User: How does a minibinder grip a surface where acidic side chains and exposed backbone surround a small hydrophobic patch? The target is a ferredoxin from Desulfofustis.

Target sequence: MSAFRSDGSGRSGTRRRLVVDVGACSRCGGCVELVPEIFRLRDDTGLIEIIDGAVLDEEAIAEAMKYCPEDCIYWEDE

Starting binder: SERERRVRLLRYMLRMFRRNRYLVEKYPEAREVYRILEEAYRRGGSDESFLRIIEEHNYERFEEVFLRFIDLIKEEKRRQ

Here is the predicted structure of the unmutated complex.
């Protein structure tokens, strides 16, 4: 499993999925620091994941993506 | 709040400079920002220590330097 995903709605009704490519992730923790309501580091796996049920605020996510040195957080069209 | 977000970003900056110290040594602007962040950490590393940075320095400049530093990390990886 190289990525964690959750469902989100894009504008105009197109569904998008938020993805963290855990295989590419350096585990720097920036996304957790900046947006702790969406991203967490799981102690048992050591991996970044998207919190189940989190409200996927696009502006907050864009902030996390801006500072990600691996570009491992992205939207994927379903 | 915006103040809380800035403190979290400053802590993240320090972590990333520490992880990539070889690049910090090449780039004087990052070196200056890193020195200031390390001083705040050594004074206790509390939210108050980092909040003084926001009061005493141009926070927007720190953010600009850090965004450039993130780009430099990406550039270095592409050269490999």
């Amino acid at each position: 499993m190289s990525a964690f995903r959750s469902d989100g709605s894009g504008r105009s009704g197109t569904r998008r999925r938020l993805v963290v490519d855990v295989g590419a992730c350096s585990r720097c923790g920036g996304c957790v620091e900046l947006v702790p309501e969406i991203f967490r580091l799981r102690d048992d796996t050591g991996l970044i994941e998207i919190i189940d049920g989190a409200v996927l605020d696009e502006e907050a996510i864009a902030e996390a993506m801006k500072y990600c040195p691996e570009d491992c957080i992205y939207w994927e069209d379903e | 709040s915006e103040r809380e977000r800035r403190v979290r970003l400053l802590r993240y900056m320090l972590r990333m400079f520490r992880r990539n110290r070889y690049l910090v040594e090449k780039y004087p602007e990052a070196r200056e920002v890193y020195r200031i962040l390390e001083e705040a950490y050594r004074r206790g590393g509390s939210d108050e220590s980092f909040l003084r940075i926001i009061e005493e320095h141009n926070y927007e400049r720190f953010e600009e330097v850090f965004l450039r530093f993130i780009d430099l990390i990406k550039e270095e990886k592409r050269r490999q």

Expert: It has to cover the nonpolar groups while finding partners for the polar ones. The target's Leu34, Tyr67 and Pro69 form the patch, with Glu33, Glu63, Glu70 and Asp71 around it, and the binder meets them with its first and fifth helices. All structures and outcomes here are computed predictions, not measurements. Each candidate is compared with the template, the best design so far.

User: What happens with Arg8Trp, Leu9Ser and Glu63Leu in the binder?

Expert: The candidate is far less likely to bind, by the model, and has no reliable pose. In the template, Arg8 hydrogen-bonds to the backbone of target Glu33, Leu9 rests on target Leu34 and Tyr67, and the binder's Glu63 hydrogen-bonds to that tyrosine. Both polar and hydrophobic contacts are at stake, so no single replacement can be blamed.

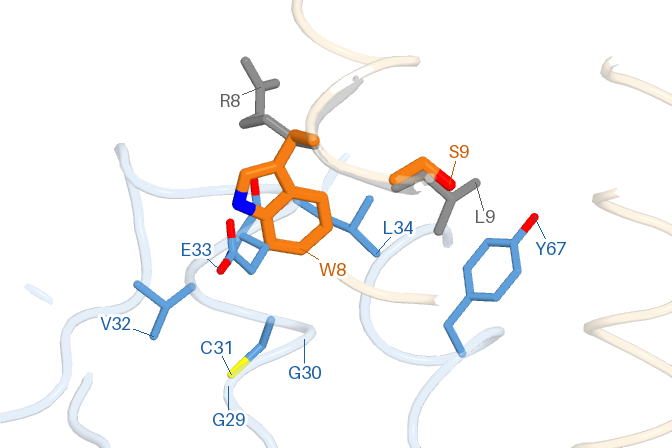
Arg8Trp and Leu9Ser laid onto the template's pose near target Glu33, Leu34 and Tyr67, with old side chains gray, new ones orange and target residues blue. The close-ups each come from a single predicted structure, whose polar contacts are dashed; the text counts only contacts that most of the models share.

User: And Arg5Lys alone?

Expert: Predicted affinity holds about steady. Lysine keeps the positive charge and arginine's salt bridge to target Glu63. The template stays.

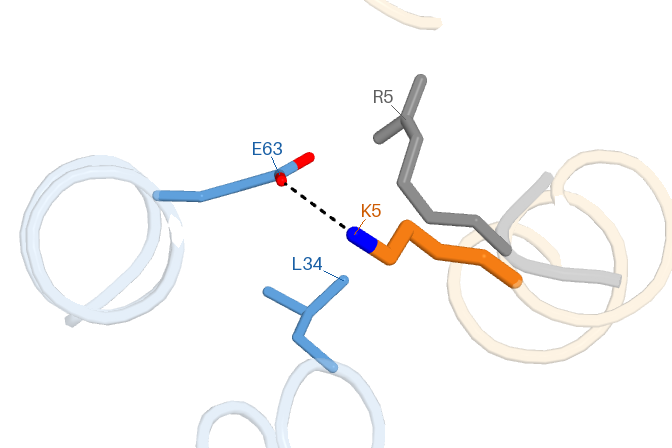
Arg5Lys with target Leu34 and Glu63.

User: What about Leu9Tyr with Ile70Phe?

Expert: Predicted affinity falls sharply, and the model cannot place the binder with confidence. Leu9 and Ile70 both lie against target Tyr67, with Ile70 also reaching Pro69. Aromatic rings may be too bulky for one or both spaces.

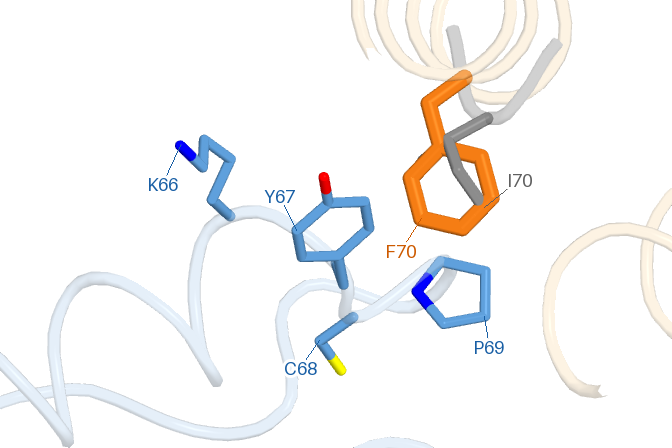
Ile70Phe with target Lys66, Tyr67 and Pro69.

User: How do Leu67Ala and Lys74Arg fare?

Expert: This pair is predicted to bind more tightly and becomes the template. Ala67 only grazes target Lys66 and Tyr67, where leucine nestled. Arg74 trades lysine's salt bridge to target Asp71 for hydrogen bonds to the backbone of Met65, Lys66 and Cys68. Arginine's branched tip can serve several carbonyls at a helix end, a plausible source of the gain, though neither replacement is isolated.

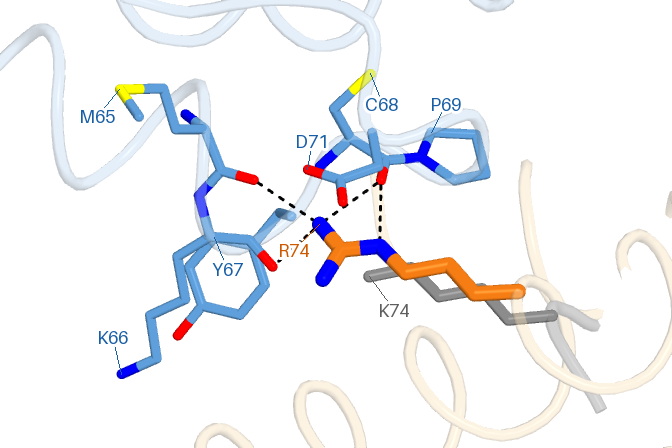
Lys74Arg with target Met65, Lys66, Cys68 and Asp71.

User: What do Arg8Leu and Phe66Tyr do?

Expert: By the model, binding becomes much less likely, with no dependable pose. Leucine cannot make Arg8's hydrogen bond to the backbone of target Glu33, and tyrosine adds a hydroxyl to the ring that lies against target Tyr67. Either could be costly.

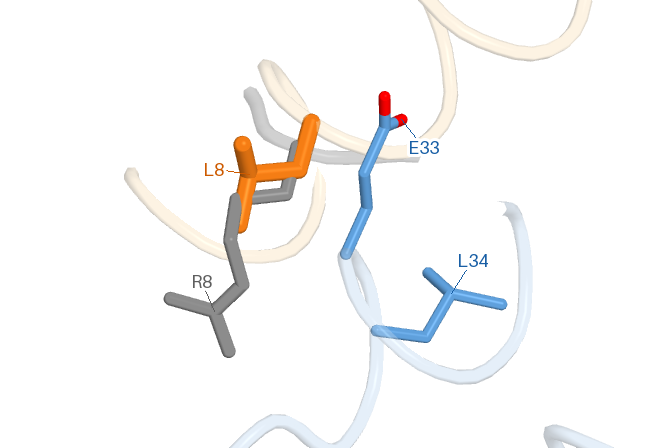
Arg8Leu with target Glu33 and Leu34.

User: What if Arg19Asp reverses a charge?

Expert: Predicted affinity rises, and the replacement is carried forward. In the template, Arg19 merely brushes target Arg27 and Cys28, and Asp19 makes no lasting contact. Removing a positive charge near Arg27 may help, and binder Arg8 gains a hydrogen bond to the backbone of target Leu34, but the cause is uncertain.

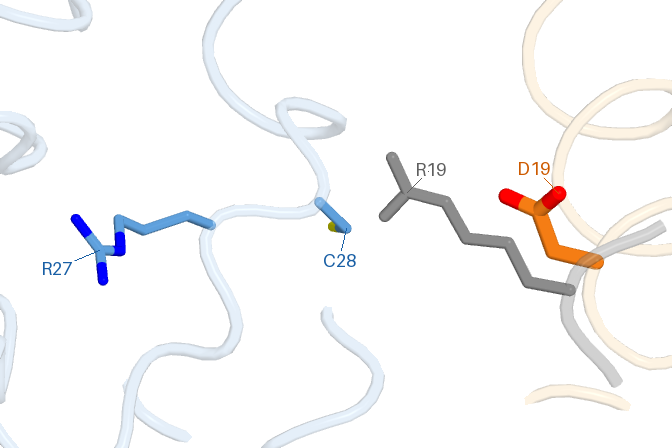
Arg19Asp with target Arg27 and Cys28.

User: Does Val7Ile matter?

Expert: The candidate is about as likely to bind, by the model, and is not kept. Neither side chain at this first-helix position makes steady contact with the target.

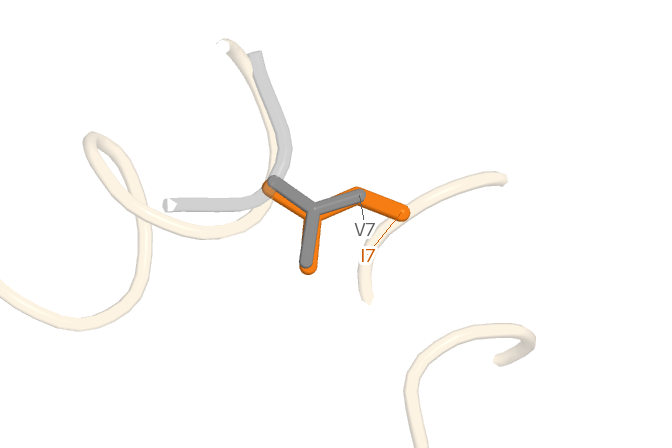
Val7Ile, with no target residue close enough to be drawn.

User: How about Glu4Met, Glu32Arg and Ser49Asp?

Expert: Predicted affinity is essentially unchanged, as is the template. These positions, in the binder's first, third and fourth helices, stay off the interface before and after.

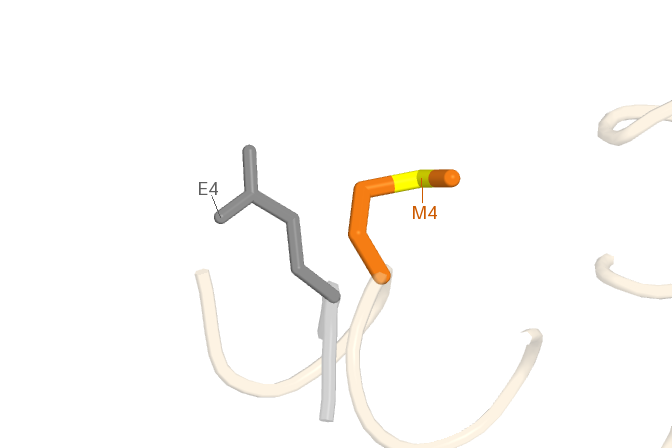
Glu4Met, with no target residue within drawing range.

User: What comes of Arg5Lys together with Gly44Ala and Gly45Glu?

Expert: The binder is predicted to bind more tightly, making this the new template. Lys5 now loses arginine's salt bridge to target Glu63, while the binder's own Glu63 no longer sits close to that like charge. Positions 44 and 45 lie in a loop without target contacts, where replacing glycines could reduce flexibility. The contacts do not settle which change helps.

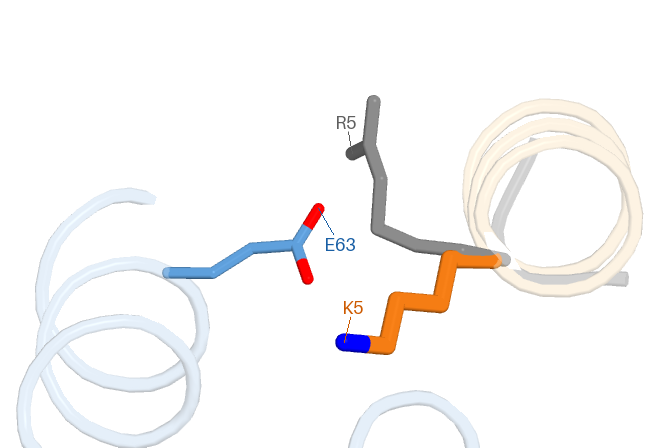
Arg5Lys with target Glu63.

User: Asp47Glu, Arg74Lys and Lys77Arg all conserve charge. What is the result?

Expert: Predicted affinity falls, so the template stands. Position 47 is off the interface, and Arg77 retains the salt bridge to target Glu70. Lys74 pairs with target Asp71 but gives up the backbone hydrogen bonds to Met65, Lys66 and Cys68. That loss is the likeliest cause, suggesting that charge alone is not enough here.

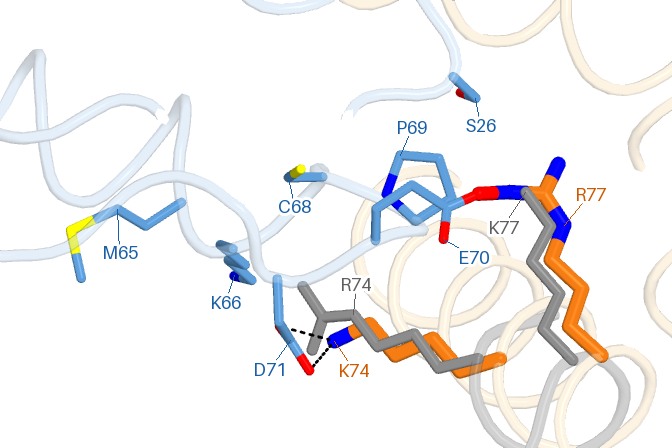
Arg74Lys and Lys77Arg with target Met65, Lys66, Cys68, Glu70 and Asp71.

User: What about Tyr12Arg, Ala67Leu and Lys77Arg?

Expert: This candidate is predicted to bind far more weakly and is set aside. Tyr12 spans target Cys28, Gly30, Leu34 and Tyr67 and hydrogen-bonds to Tyr67's backbone, whereas arginine reaches only Cys28 and Gly30. Leu67 restores packing on target Lys66 and Tyr67, and Arg77 keeps its salt bridge, but binder Arg74 loses its bond to Lys66. The missing ring is the leading suspect.

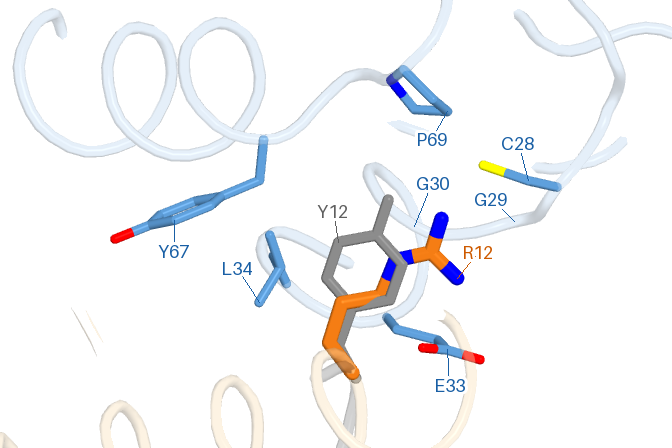
Tyr12Arg with target Cys28, Gly30, Leu34 and Tyr67.

User: And Met16Glu?

Expert: The model makes binding less likely, so methionine stays. Met16 lies against target Pro69, while glutamate scarcely reaches Pro69 or Cys28. A carboxylate prefers water and is probably a poor cover for proline's nonpolar ring.

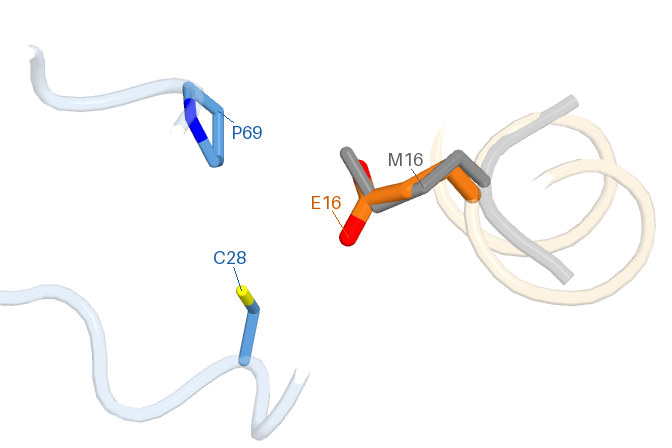
Met16Glu with target Cys28 and Pro69.

User: What follows from Arg8Glu, Ile73Tyr and Lys77Glu?

Expert: Predicted affinity falls steeply, and no trustworthy pose emerges. In the template, Arg8 skims target Glu33, Leu34 and Pro36, Ile73 skims Pro69, and Lys77 pairs with Glu70. New glutamates facing acidic residues would be expected to repel them, although the bulkier Tyr73 may contribute too.

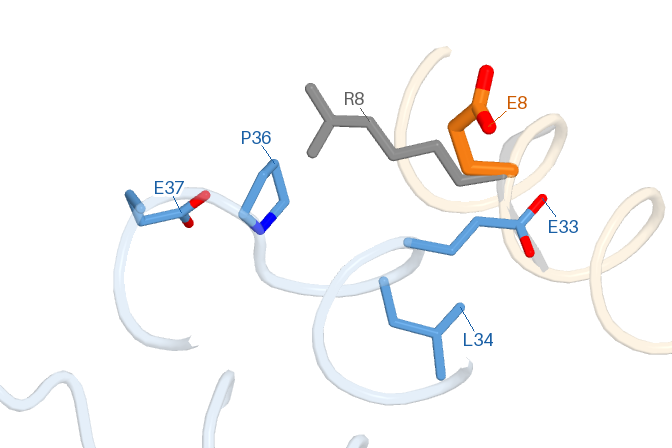
Arg8Glu laid onto the template's pose near target Glu33, Leu34, Pro36 and Glu37.

User: What if Glu4Met and Glu32Arg come without Ser49Asp?

Expert: Again there is little change in predicted affinity. Neither position engages the target, and neither replacement is adopted.

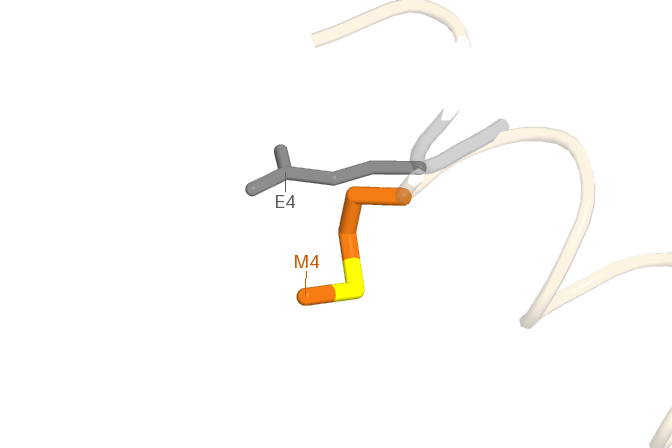
Glu4Met, shown without target residues because none is near enough.

User: How does Ala67Asp do?

Expert: It is predicted to bind about as tightly as the template, which remains. Alanine lightly touches target Lys66 and Tyr67, and aspartate settles against Lys66 without forming a salt bridge. The position seems to tolerate a short side chain, charged or not.

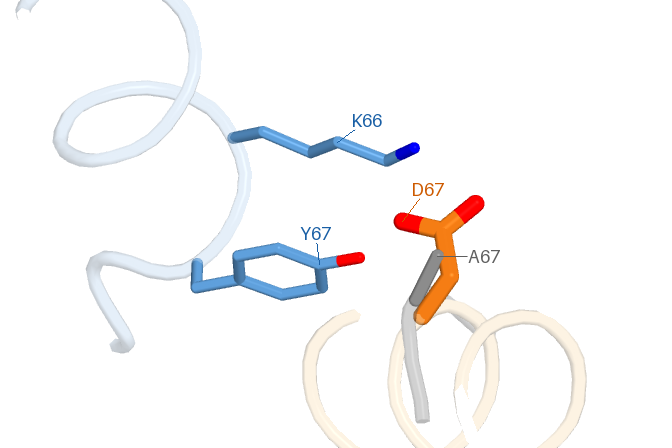
Ala67Asp with target Lys66 and Tyr67.

User: And Ile70Tyr by itself?

Expert: Predicted affinity falls a long way, and isoleucine stays. Tyrosine keeps the contact with target Tyr67, adds a hydrogen bond to its backbone and reaches Pro69, while binder Lys5 and Arg8 gain salt bridges. However, binder Met16 leaves Pro69, and Arg74 loses its bonds to target Met65 and Lys66. The ring appears to displace contacts worth more than those it adds.

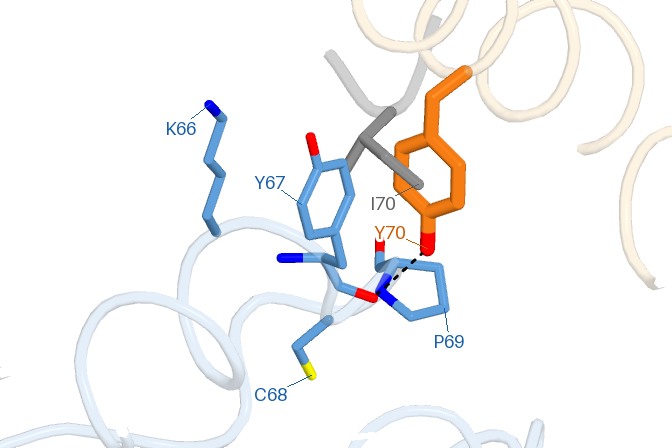
Ile70Tyr with target Lys66, Tyr67 and Pro69.

User: What happens with Arg15Ser and Arg74Ala?

Expert: The candidate is much less likely to bind, by the model. Arg15 hydrogen-bonds to the backbone of target Cys28 and forms a salt bridge with Glu33, and serine does neither. Ala74 loses arginine's backbone hydrogen bonds and only brushes Pro69. Binder Ile70 and Ile73 gain contact with that proline, apparently too little to compensate.

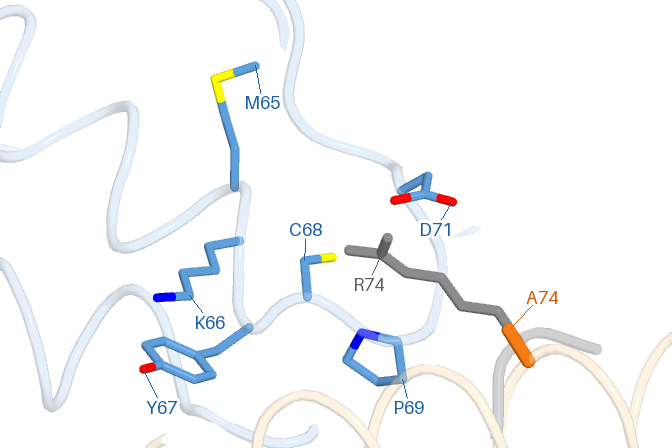
Arg74Ala with target Met65, Lys66, Cys68, Pro69 and Asp71.

User: How about Arg15Glu, Ala67Val and Ile70Met?

Expert: Much weaker binding is predicted. Val67 and Met70 add packing around target Lys66, Tyr67 and Pro69, but Glu15 loses arginine's hold on Cys28 and Glu33, even as binder Arg11 takes over the salt bridge. Binder Arg74 also loses its bond to target Met65, though it pairs with Asp71. The charge reversal is a plausible cause, but is not isolated.

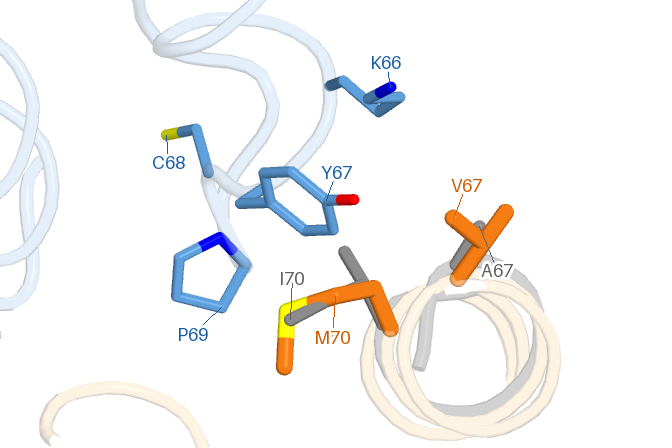
Ile70Met and Ala67Val with target Lys66, Tyr67 and Pro69.

User: And Tyr12Thr, Arg15Tyr and Lys77Gln?

Expert: There is a large fall in predicted affinity. Thr12 keeps only target Leu34 of tyrosine's partners, Tyr15 hardly touches Glu33, and Gln77 makes a hydrogen bond to Glu70 in place of a salt bridge. Binder Arg11 again pairs with Glu33, but with several contacts diminished together, the blame cannot be divided.

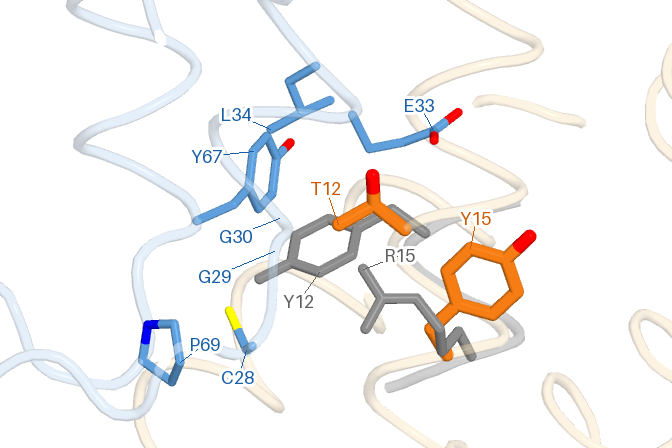
Tyr12Thr and Arg15Tyr with target Cys28, Gly30, Glu33, Leu34 and Tyr67.

User: Which design comes out best, then?

Expert: It is the template carrying Arg5Lys, Arg19Asp, Gly44Ala, Gly45Glu, Leu67Ala and Lys74Arg. It is predicted to bind far more tightly than the starting design, with a confidently modelled interface.

Final binder: SEREKRVRLLRYMLRMFRDNRYLVEKYPEAREVYRILEEAYRRAESDESFLRIIEEHNYERFEEVFARFIDLIREEKRRQ

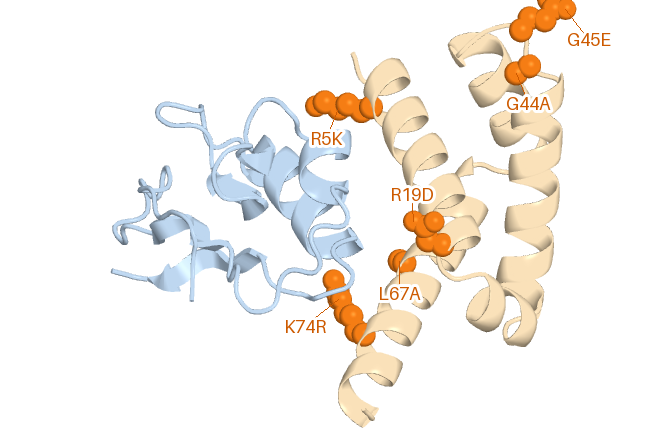
The whole final complex, with the target pale blue, the binder pale orange and side chains that differ from the start as orange spheres.

User: What does this target want from a binder?

Expert: The predictions favor a closely fitted hydrophobic center. Binder Leu9, Tyr12, Phe66 and Ile70 gather around target Tyr67, with Tyr12 also bonding to its backbone, and Met16 covers Pro69. Around them, the model favors positive side chains that reach specific partners: Arg15 for the Cys28 backbone and Glu33, Arg74 for the backbone of Met65, Lys66 and Cys68, and Lys77 for Glu70. Binder position 67 can be small, and position 19 does better with aspartate than arginine.

The clearest things to avoid are tyrosine at binder position 70 and glutamate at 16, each tested alone. Combined replacements also argue against disturbing Arg8, Leu9, Tyr12, Arg15 or Arg74, and against pointing acids at the target's acidic rim. Extra contacts are not expected to help when they come at the expense of these.